# Swapping residues in a nanobody against an MmcQ/YjbR family protein

The surface this nanobody covers is a group of helices and the neighboring C-terminal tail of an MmcQ/YjbR family DNA-binding protein from Nakamurella leprariae. The helices mix acidic side chains with leucines, while the tail is rich in arginine. All structures and binding effects here are computed, not measured.

Target: MHATAARRATELLDVTRSFPFGPDTEAFKVRERIFLMTGRLTGSPILTMKCDPLQGESLRAELAVITPGHHMNKRHWISVAAGPGVTAELIDELVTDAYLLVVGALPRARRPALPDELARLVRRPGS

Starting nanobody: QVQLVESGGGLAKPGGSLRLSCVATGTTRRIKAMGWYRQAPGKDRELVAEITIFRPIDYADSVKGRFTISRDDAKNAVYLQMSDLKSEDTAVYYCNILLGGDILPDSNGGNYWGQGTRVTVSS

In silico complex, binder last:
């Protein structure tokens, strides 16, 4: 699950990687803001990423392995453990969403030059 | 296969209300963006309202304060509550949905259009 998340994150524009919390926790950033961390909880792999609060509520109700984000704002972050329902497709979706949430919060001048499909998600209509 | 099920159109009197629904079926992917568009006879299709999970909701000036867009993530559904209807709101209303998951390399971009639902406002 770490390798899946990292692959999707590195397909996204202007993503940087670092180990700000030691060798066992990797952070993925866009414009110096973290959107995804790969780490371990009690020796088991987890992903921690930014999430829309309403989608986070829905995901946690659907999948027991999804919990409020560890060491992060519980409303805007989720943690994902391995388990039933955690597919590569879901990880790809959640990693992309986390990235777009961070990009959408940036000033327009600082946003990556996204492909049109992604740009539509973060720009206002008619701009 | 992804299918959009639109409902809630019909006939209303001026000042009346209707609620449009659009449900994405045939997929486990979640709605990331949606817009309601409308096309009156002899006119171009125009944006009515657009919602994404990533930015504030946007409305056409002609419907601000009268129409409300909302979402239900558990059902992959989006709604348009239309209030204080006017004759100029008469049109075919189209749901447009962008689903997550496959949008990066996909030539379709996860972008889907409904077949339209007719709204008629007349005295």

Numbering runs sequentially along each chain, without an antibody scheme. Every swap is in the nanobody, and each design is built on and compared with the baseline, the best design up to that point.

## Design 1: p.Ala33Ser, p.Gly109Lys, p.Asn111Asp

Ala33 in CDR1 grazes the target's Leu121, while Gly109 and Asn111 in CDR3 brush its Glu117 and Arg120, respectively. The combination gives a predicted gain and becomes the baseline.

Asp111 forms a salt bridge with target Arg120, Ser33 lightly touches Arg124, and Lys109 has no steady partner. The nanobody's Arg55 moves its hydrogen bond from the backbone of Arg123 to that of Val122, and its Lys32 loses one to Gln55. The new charge pair is a plausible cause, but no swap is tested alone.

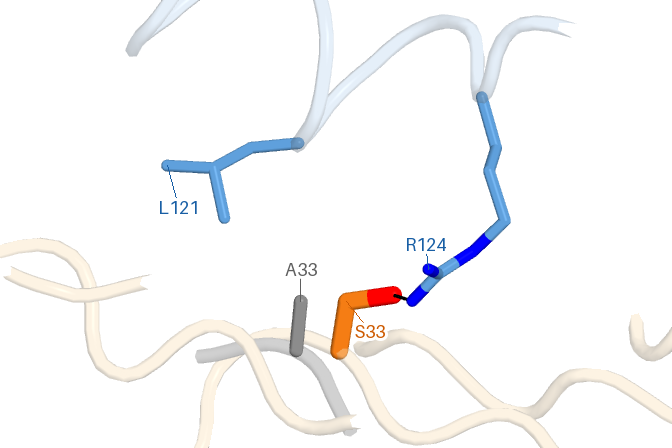
The p.Ala33Ser swap near Leu121 and Arg124, with the old side chain gray, the new one orange and target residues blue. Each close-up shows one of several predicted models, with close polar atoms joined by dashes; a bond that most other predictions lack is treated as absent in the text.

## Design 2: p.Arg55Pro

Arg55 in CDR2 packs against the target's Val122 and Arg123 and hydrogen-bonds to the Val122 backbone, though it sits near the like-charged Arg124. Proline is strongly disfavored by the calculation.

No reliable binding pose emerges, so there are no new contacts to read. Proline lacks arginine's reach and hydrogen-bond donors and also constrains the loop, which probably outweighs any relief from charge repulsion.

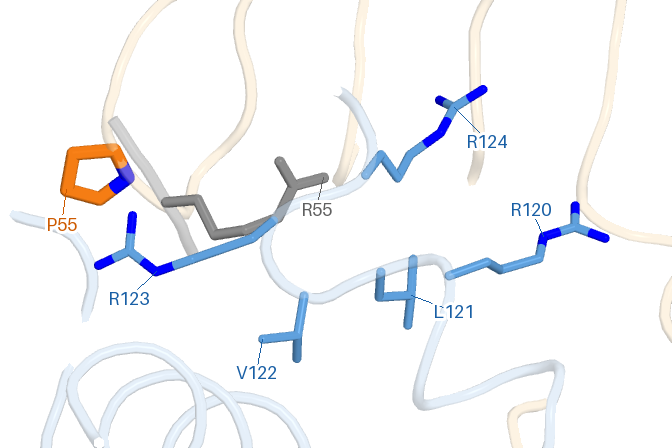
The p.Arg55Pro swap beside the target stretch from Arg120 to Arg124.

## Design 3: p.Glu50Lys

In this baseline, Glu50 of CDR2 rests against target Arg124 and forms a salt bridge with it. Reversing the charge produces a large predicted loss.

The nanobody cannot be placed with confidence. Lysine would turn an attraction into a repulsion beside the arginine-rich tail, which is the likely explanation.

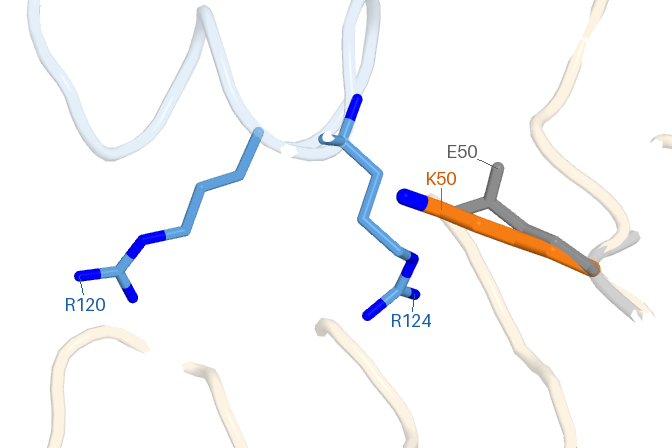
The p.Glu50Lys swap, overlaid on the baseline pose near target Arg120 and Arg124.

## Design 4: p.Phe54Asp

The ring of CDR2's Phe54 lies against the target's Asp97, Leu100, Leu101 and Leu121. With aspartate there, the design scores far below the baseline.

The modelled complex is too uncertain to interpret. Aspartate would cover little of the leucine patch, be costly to strip of water and bring a negative charge toward Asp97, and all of these could contribute.

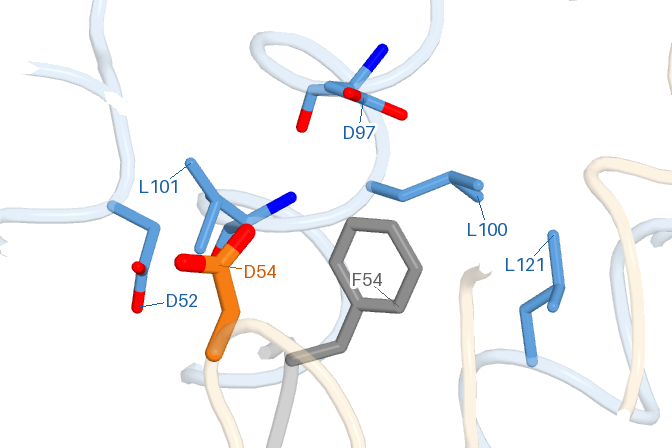
The p.Phe54Asp swap, overlaid among target Asp97, Leu100, Leu101 and Leu121.

## Design 5: p.Lys32Asn

Lys32 in CDR1 forms salt bridges with the target's Glu93 and Asp97, packing against both and against Leu121. The calculation heavily disfavors asparagine.

No dependable pose remains. Glu93 and Asp97 sit one helical turn apart, where a long, positive side chain can reach both. A short, neutral amide presumably cannot do that job.

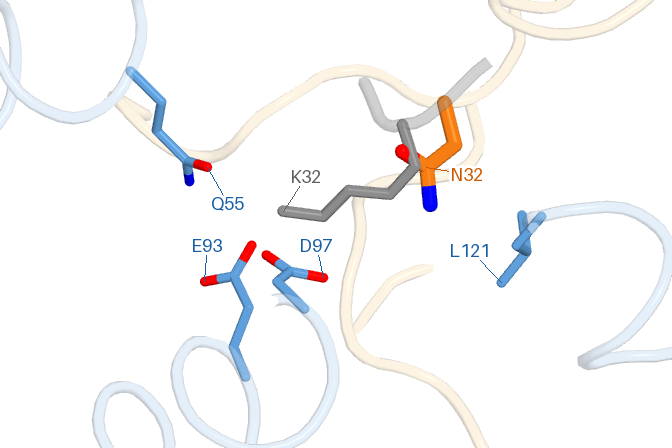
The p.Lys32Asn swap near target Gln55, Glu93, Asp97 and Leu121.

## Design 6: p.Thr52Phe, p.Phe54Thr, p.Ile103Trp

In CDR2, Thr52 just reaches target Leu121 and Phe54 covers the leucine patch. Ile103 in CDR3 leans on target Arg8. Together the swaps bring a large predicted loss.

The binding mode is left unresolved. Removing the Phe54 ring is a reasonable suspect given design 4, but the bulky newcomers at 52 and 103 could also be responsible.

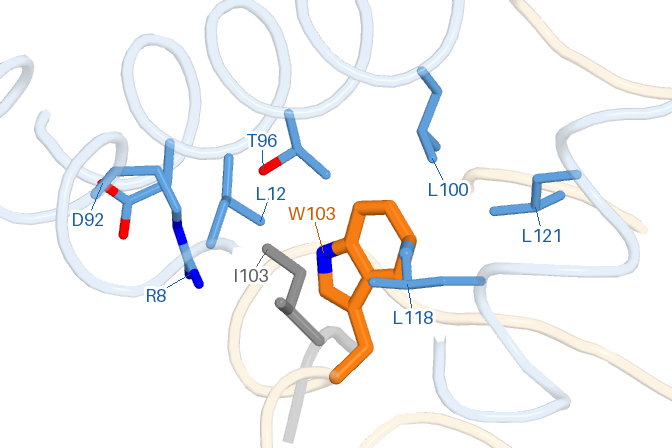
The p.Ile103Trp swap with target residues including Arg8, Leu12, Thr96 and Leu118.

## Design 7: p.Arg30Lys

Arg30 in CDR1 lies along the target's Gln55 and Leu59 and makes a salt bridge with Glu62. Lysine scores far below it.

Although the charge is retained, the prediction finds no convincing pose. Arginine's flat guanidinium group reaches farther and offers more hydrogen-bonding directions than lysine's amine, so this site may depend on shape as well as charge.

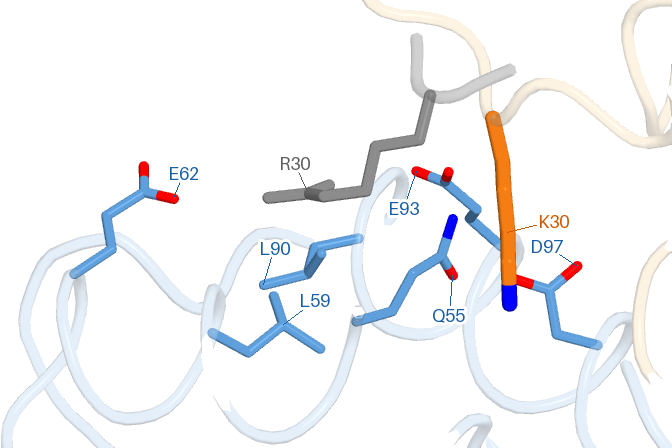
The p.Arg30Lys swap, overlaid near target Gln55, Leu59, Glu62 and Glu93.

## Design 8: p.Thr52Ile, p.Arg55Gln, p.Lys109Gly

Thr52 skims target Leu121, Arg55 holds the tail at Val122 and Arg123, and Lys109 has no consistent target contact. This set is strongly disfavored by the calculation.

The pose is again unreliable. Glutamine can donate hydrogen bonds but is shorter than arginine, so it may hold the tail poorly. Its effect cannot be separated from those of the other two swaps.

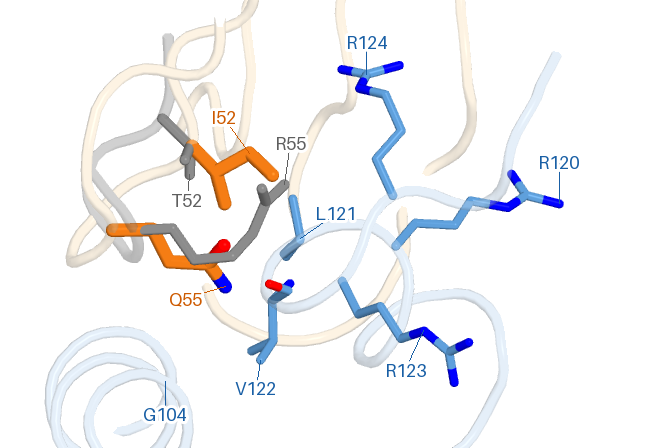
The p.Arg55Gln and p.Thr52Ile swaps, overlaid beside target Gly104 and Arg120 through Arg124.

## Design 9: p.Gly35Met

Gly35, at the end of CDR1, makes no sustained contact with the target. Giving it a methionine side chain leads to a large predicted loss.

No trustworthy complex results, and lost contacts cannot explain why. One possibility is that the side chain crowds neighboring nanobody residues and disturbs the binding surface.

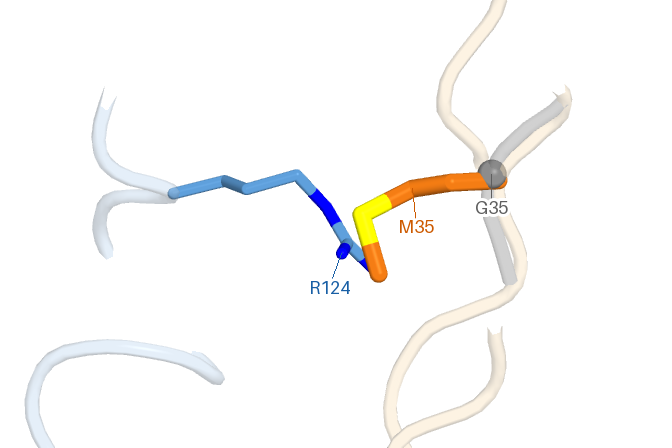
The p.Gly35Met swap with target Arg124.

## Design 10: p.Lys32Tyr, p.Arg55Gln, p.Pro105Leu

Lys32 pairs with the target's Glu93 and Asp97, Arg55 runs along its tail, and Pro105 in CDR3 grazes its Glu117. The design scores far below the baseline.

Its position on the target is uncertain. Tyrosine cannot supply Lys32's salt bridges, which fits design 5, but the simultaneous changes in CDR2 and CDR3 prevent assigning the loss to one position.

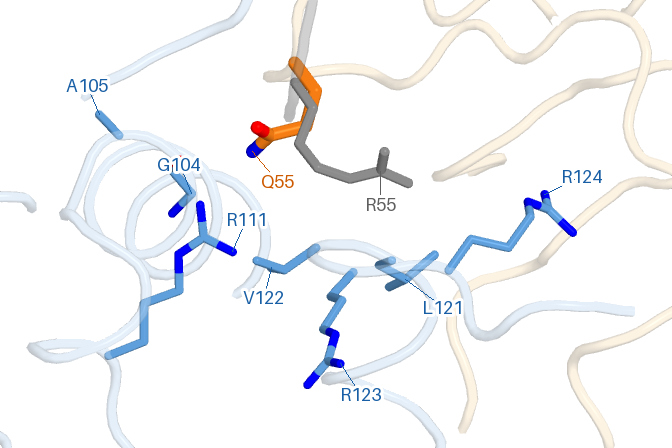
The p.Arg55Gln swap near target Gly104, Arg111, Val122, Arg123 and Arg124.

## Design 11: p.Phe54His

Histidine replaces the phenyl ring that contacts target Asp97, Leu100, Leu101 and Leu121. The result is a large predicted loss.

No credible pose is found. Histidine is aromatic, but smaller and more polar than phenylalanine. Taken with the aspartate result, this suggests that the patch needs a broad nonpolar surface.

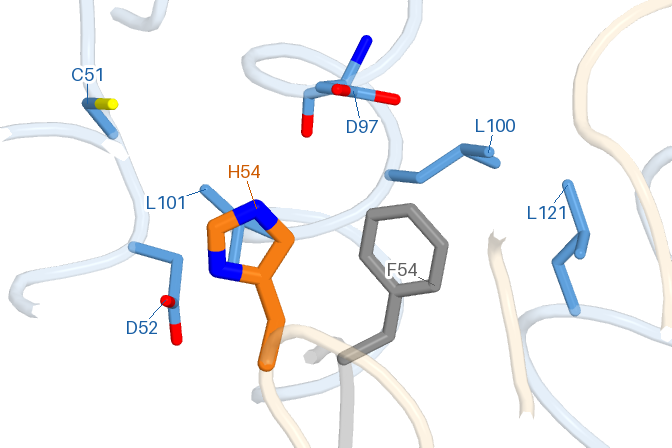
The p.Phe54His swap, overlaid near target Asp52, Asp97, Leu100, Leu101 and Leu121.

## Design 12: p.Lys32Ile

Lys32 touches target Leu121 as well as pairing with Glu93 and Asp97. Isoleucine in its place is sharply disfavored by the calculation.

The nanobody has no well-defined placement. Isoleucine might suit the leucine, but it leaves the acids without this partner. Since polar and hydrophobic replacements both fare badly, lysine's charge and reach are probably what matter.

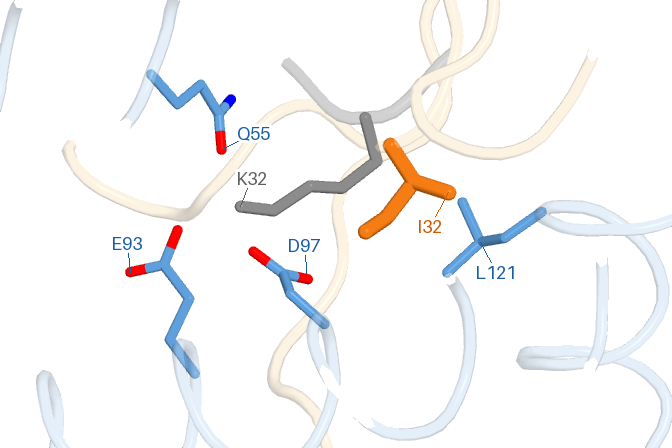
The p.Lys32Ile swap, overlaid near target Gln55, Glu93, Asp97 and Leu121.

## Design 13: p.Gly35Trp

This swap puts the largest side chain at Gly35, which has no regular target partner. Tryptophan scores far below glycine.

As with methionine, the pose is unresolved and the contacts offer no explanation. Both results are consistent with there being little room at this position.

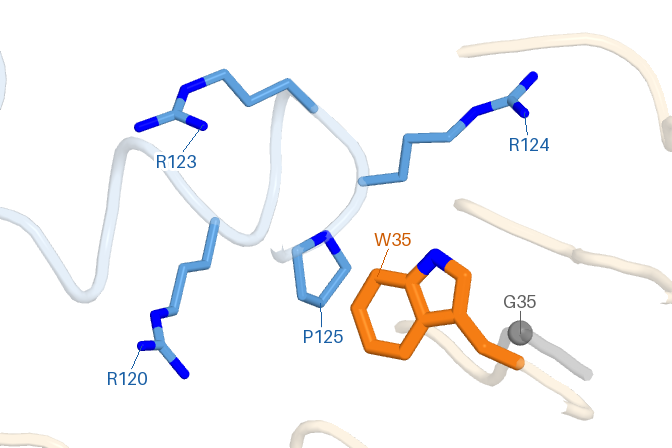
The p.Gly35Trp swap with target Arg120, Arg123, Arg124 and Pro125.

## Design 14: p.Thr28Ile

Thr28 in CDR1 has no lasting contact with the target. Isoleucine delivers a large predicted gain, and the swap is carried into the baseline.

Ile28 makes no steady contact either, but the pose shifts. The nanobody's Arg30 gains a hydrogen bond to Gln55 and packing against Ser58, while giving up its Glu62 salt bridge. Framework Leu47 now meets target Pro125. Meanwhile, Lys32 stops packing on Glu93, and Arg55 loses its bond to the Val122 backbone. The benefit appears indirect, perhaps through the shape of CDR1, and these contact changes do not establish its cause.

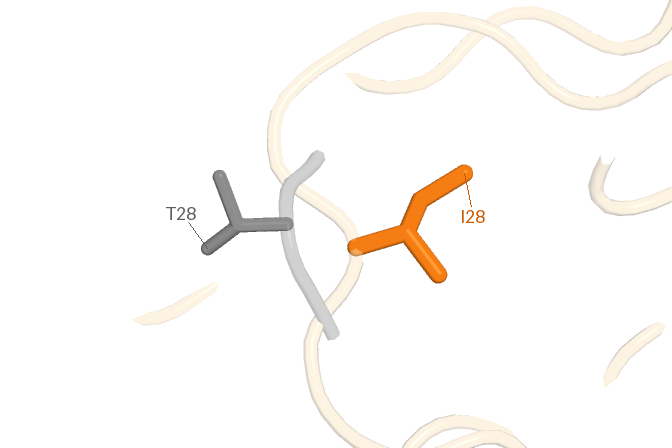
The p.Thr28Ile swap with the two binders superimposed and no target residue close enough to draw.

## Design 15: p.Phe54His

In the shifted pose, Phe54 still sits against the target's Asp97, Leu100, Leu101 and Leu121. Histidine is strongly disfavored by the calculation on this background too.

Once more there is no reliable pose. The repeat suggests that the need for nonpolar packing persists after the nanobody moves.

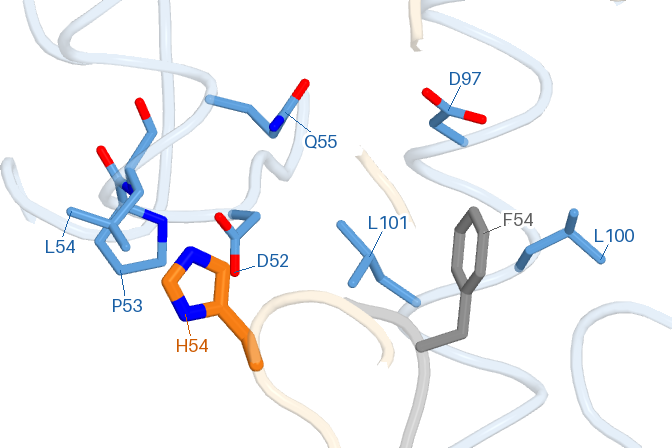
The p.Phe54His swap, overlaid near target Asp52, Gln55, Asp97, Leu100 and Leu101.

## Design 16: p.Gly101Arg

Gly101 in CDR3 hydrogen-bonds through its backbone to target Glu93. Arginine scores about level with it, so the baseline keeps glycine.

Arg101 preserves that bond and adds packing against the target's Glu89, Leu90 and Glu93. However, the nanobody's Lys109, which pairs with Glu89 in the current baseline, loses that salt bridge. The new contacts may simply offset the lost one.

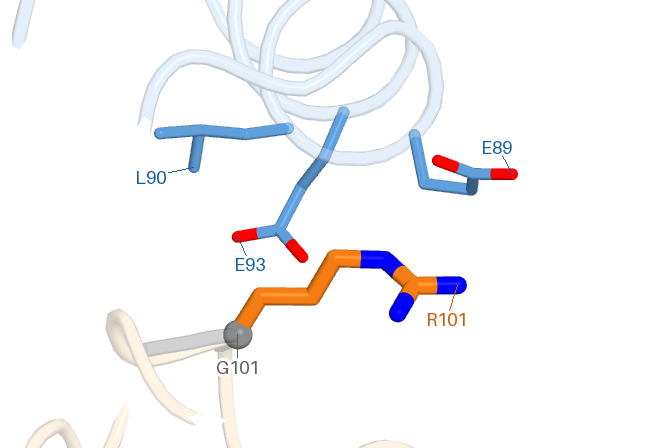
The p.Gly101Arg swap beside target Glu89, Leu90 and Glu93.

## Design 17: p.Gly100Leu, p.Gly101Pro, p.Asp111Glu

All three swaps lie in CDR3. Gly100 brushes target Glu93, Gly101 makes the backbone bond to it, and Asp111 pairs with Arg120. A large predicted loss follows.

The complex cannot be modelled confidently. Proline has no backbone NH to donate, a bond that arginine at 101 could keep. Replacing both glycines may also distort the loop, and glutamate lengthens the acid facing Arg120, so the cause remains open.

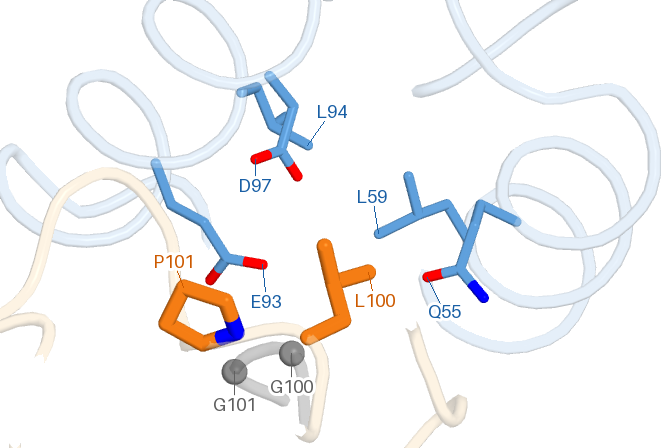
The p.Gly101Pro and p.Gly100Leu swaps, overlaid near target Leu59, Glu93, Leu94 and Asp97.

## Design 18: p.Arg29Ile, p.Arg55Tyr, p.Tyr59Ser

Arg29 in CDR1 packs on target Glu62 and forms a salt bridge with it. In CDR2, Arg55 lies against Arg123 and Arg124 and bonds to the Arg123 backbone, while Tyr59 grazes Pro125. The combination scores far below the baseline.

Ile29 only skims Ser58 and Glu62, and Ser59 has no steady contact. Tyr55 still follows the tail, packing on Val122, Arg124 and Pro125 and bonding to the Arg124 backbone. Elsewhere, the nanobody's Asp58 loses its salt bridge to Arg124, and Lys32 stops packing on Asp97. The missing charge pairs could explain the result, though no single swap is isolated.

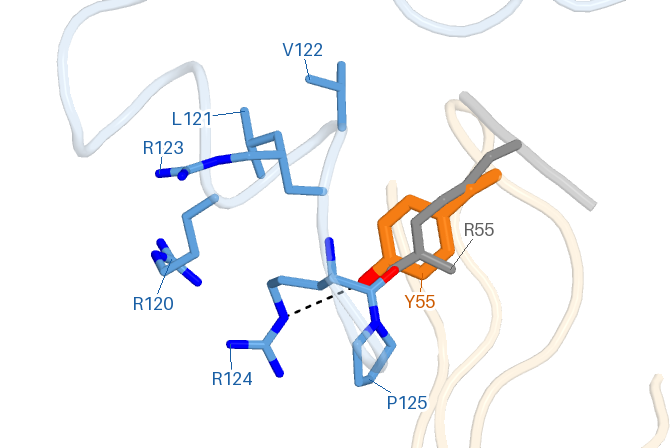
The p.Arg55Tyr swap along the target stretch from Arg120 to Pro125.

## What this target wants from a binder

The best design overall is design 14, carrying p.Thr28Ile, p.Ala33Ser, p.Gly109Lys and p.Asn111Asp. It scores far above the starting nanobody and has a confidently predicted interface.

Final nanobody: QVQLVESGGGLAKPGGSLRLSCVATGTIRRIKSMGWYRQAPGKDRELVAEITIFRPIDYADSVKGRFTISRDDAKNAVYLQMSDLKSEDTAVYYCNILLGGDILPDSNKGDYWGQGTRVTVSS

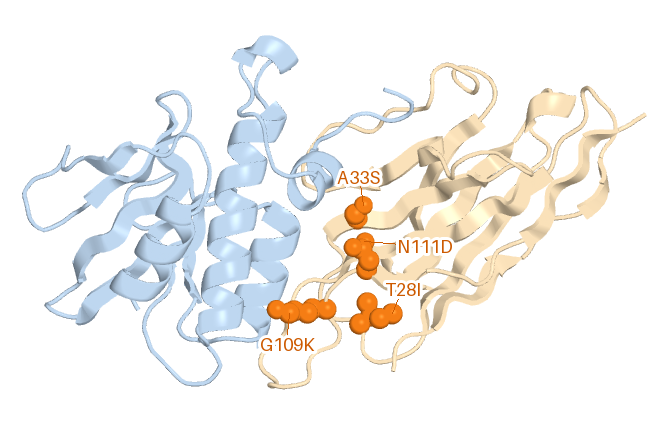
The final complex, with the target pale blue, the nanobody pale orange and side chains that differ from the start as orange spheres.

The predictions favor long, positive side chains facing the acidic helices. The nanobody's Lys32 pairs with Glu93 and Asp97, while Arg30 pairs with Glu93 and lies along Gln55, Ser58 and Leu59. Arg29 and Lys109 meet Glu62 and Glu89, respectively, although neither is tested alone. Beside this charged region, the target's Leu100, Leu101 and Leu121 call for a large nonpolar ring, supplied by Phe54.

At the basic tail, the modelled interface pairs the nanobody's Asp111 with Arg120 and Asp58 with Arg124, while Arg55 reaches the tail's backbone. The calculation also favors isoleucine over threonine at 28, despite its lack of direct contact, and tolerates arginine at 101 with no net gain.

The swaps to avoid, by these predictions, are those that neutralize position 32, make 54 smaller and more polar, add bulk at 35, or put lysine at 30 or 50 or proline at 55. Even a conservative swap needs checking here, as does a position that never touches the target.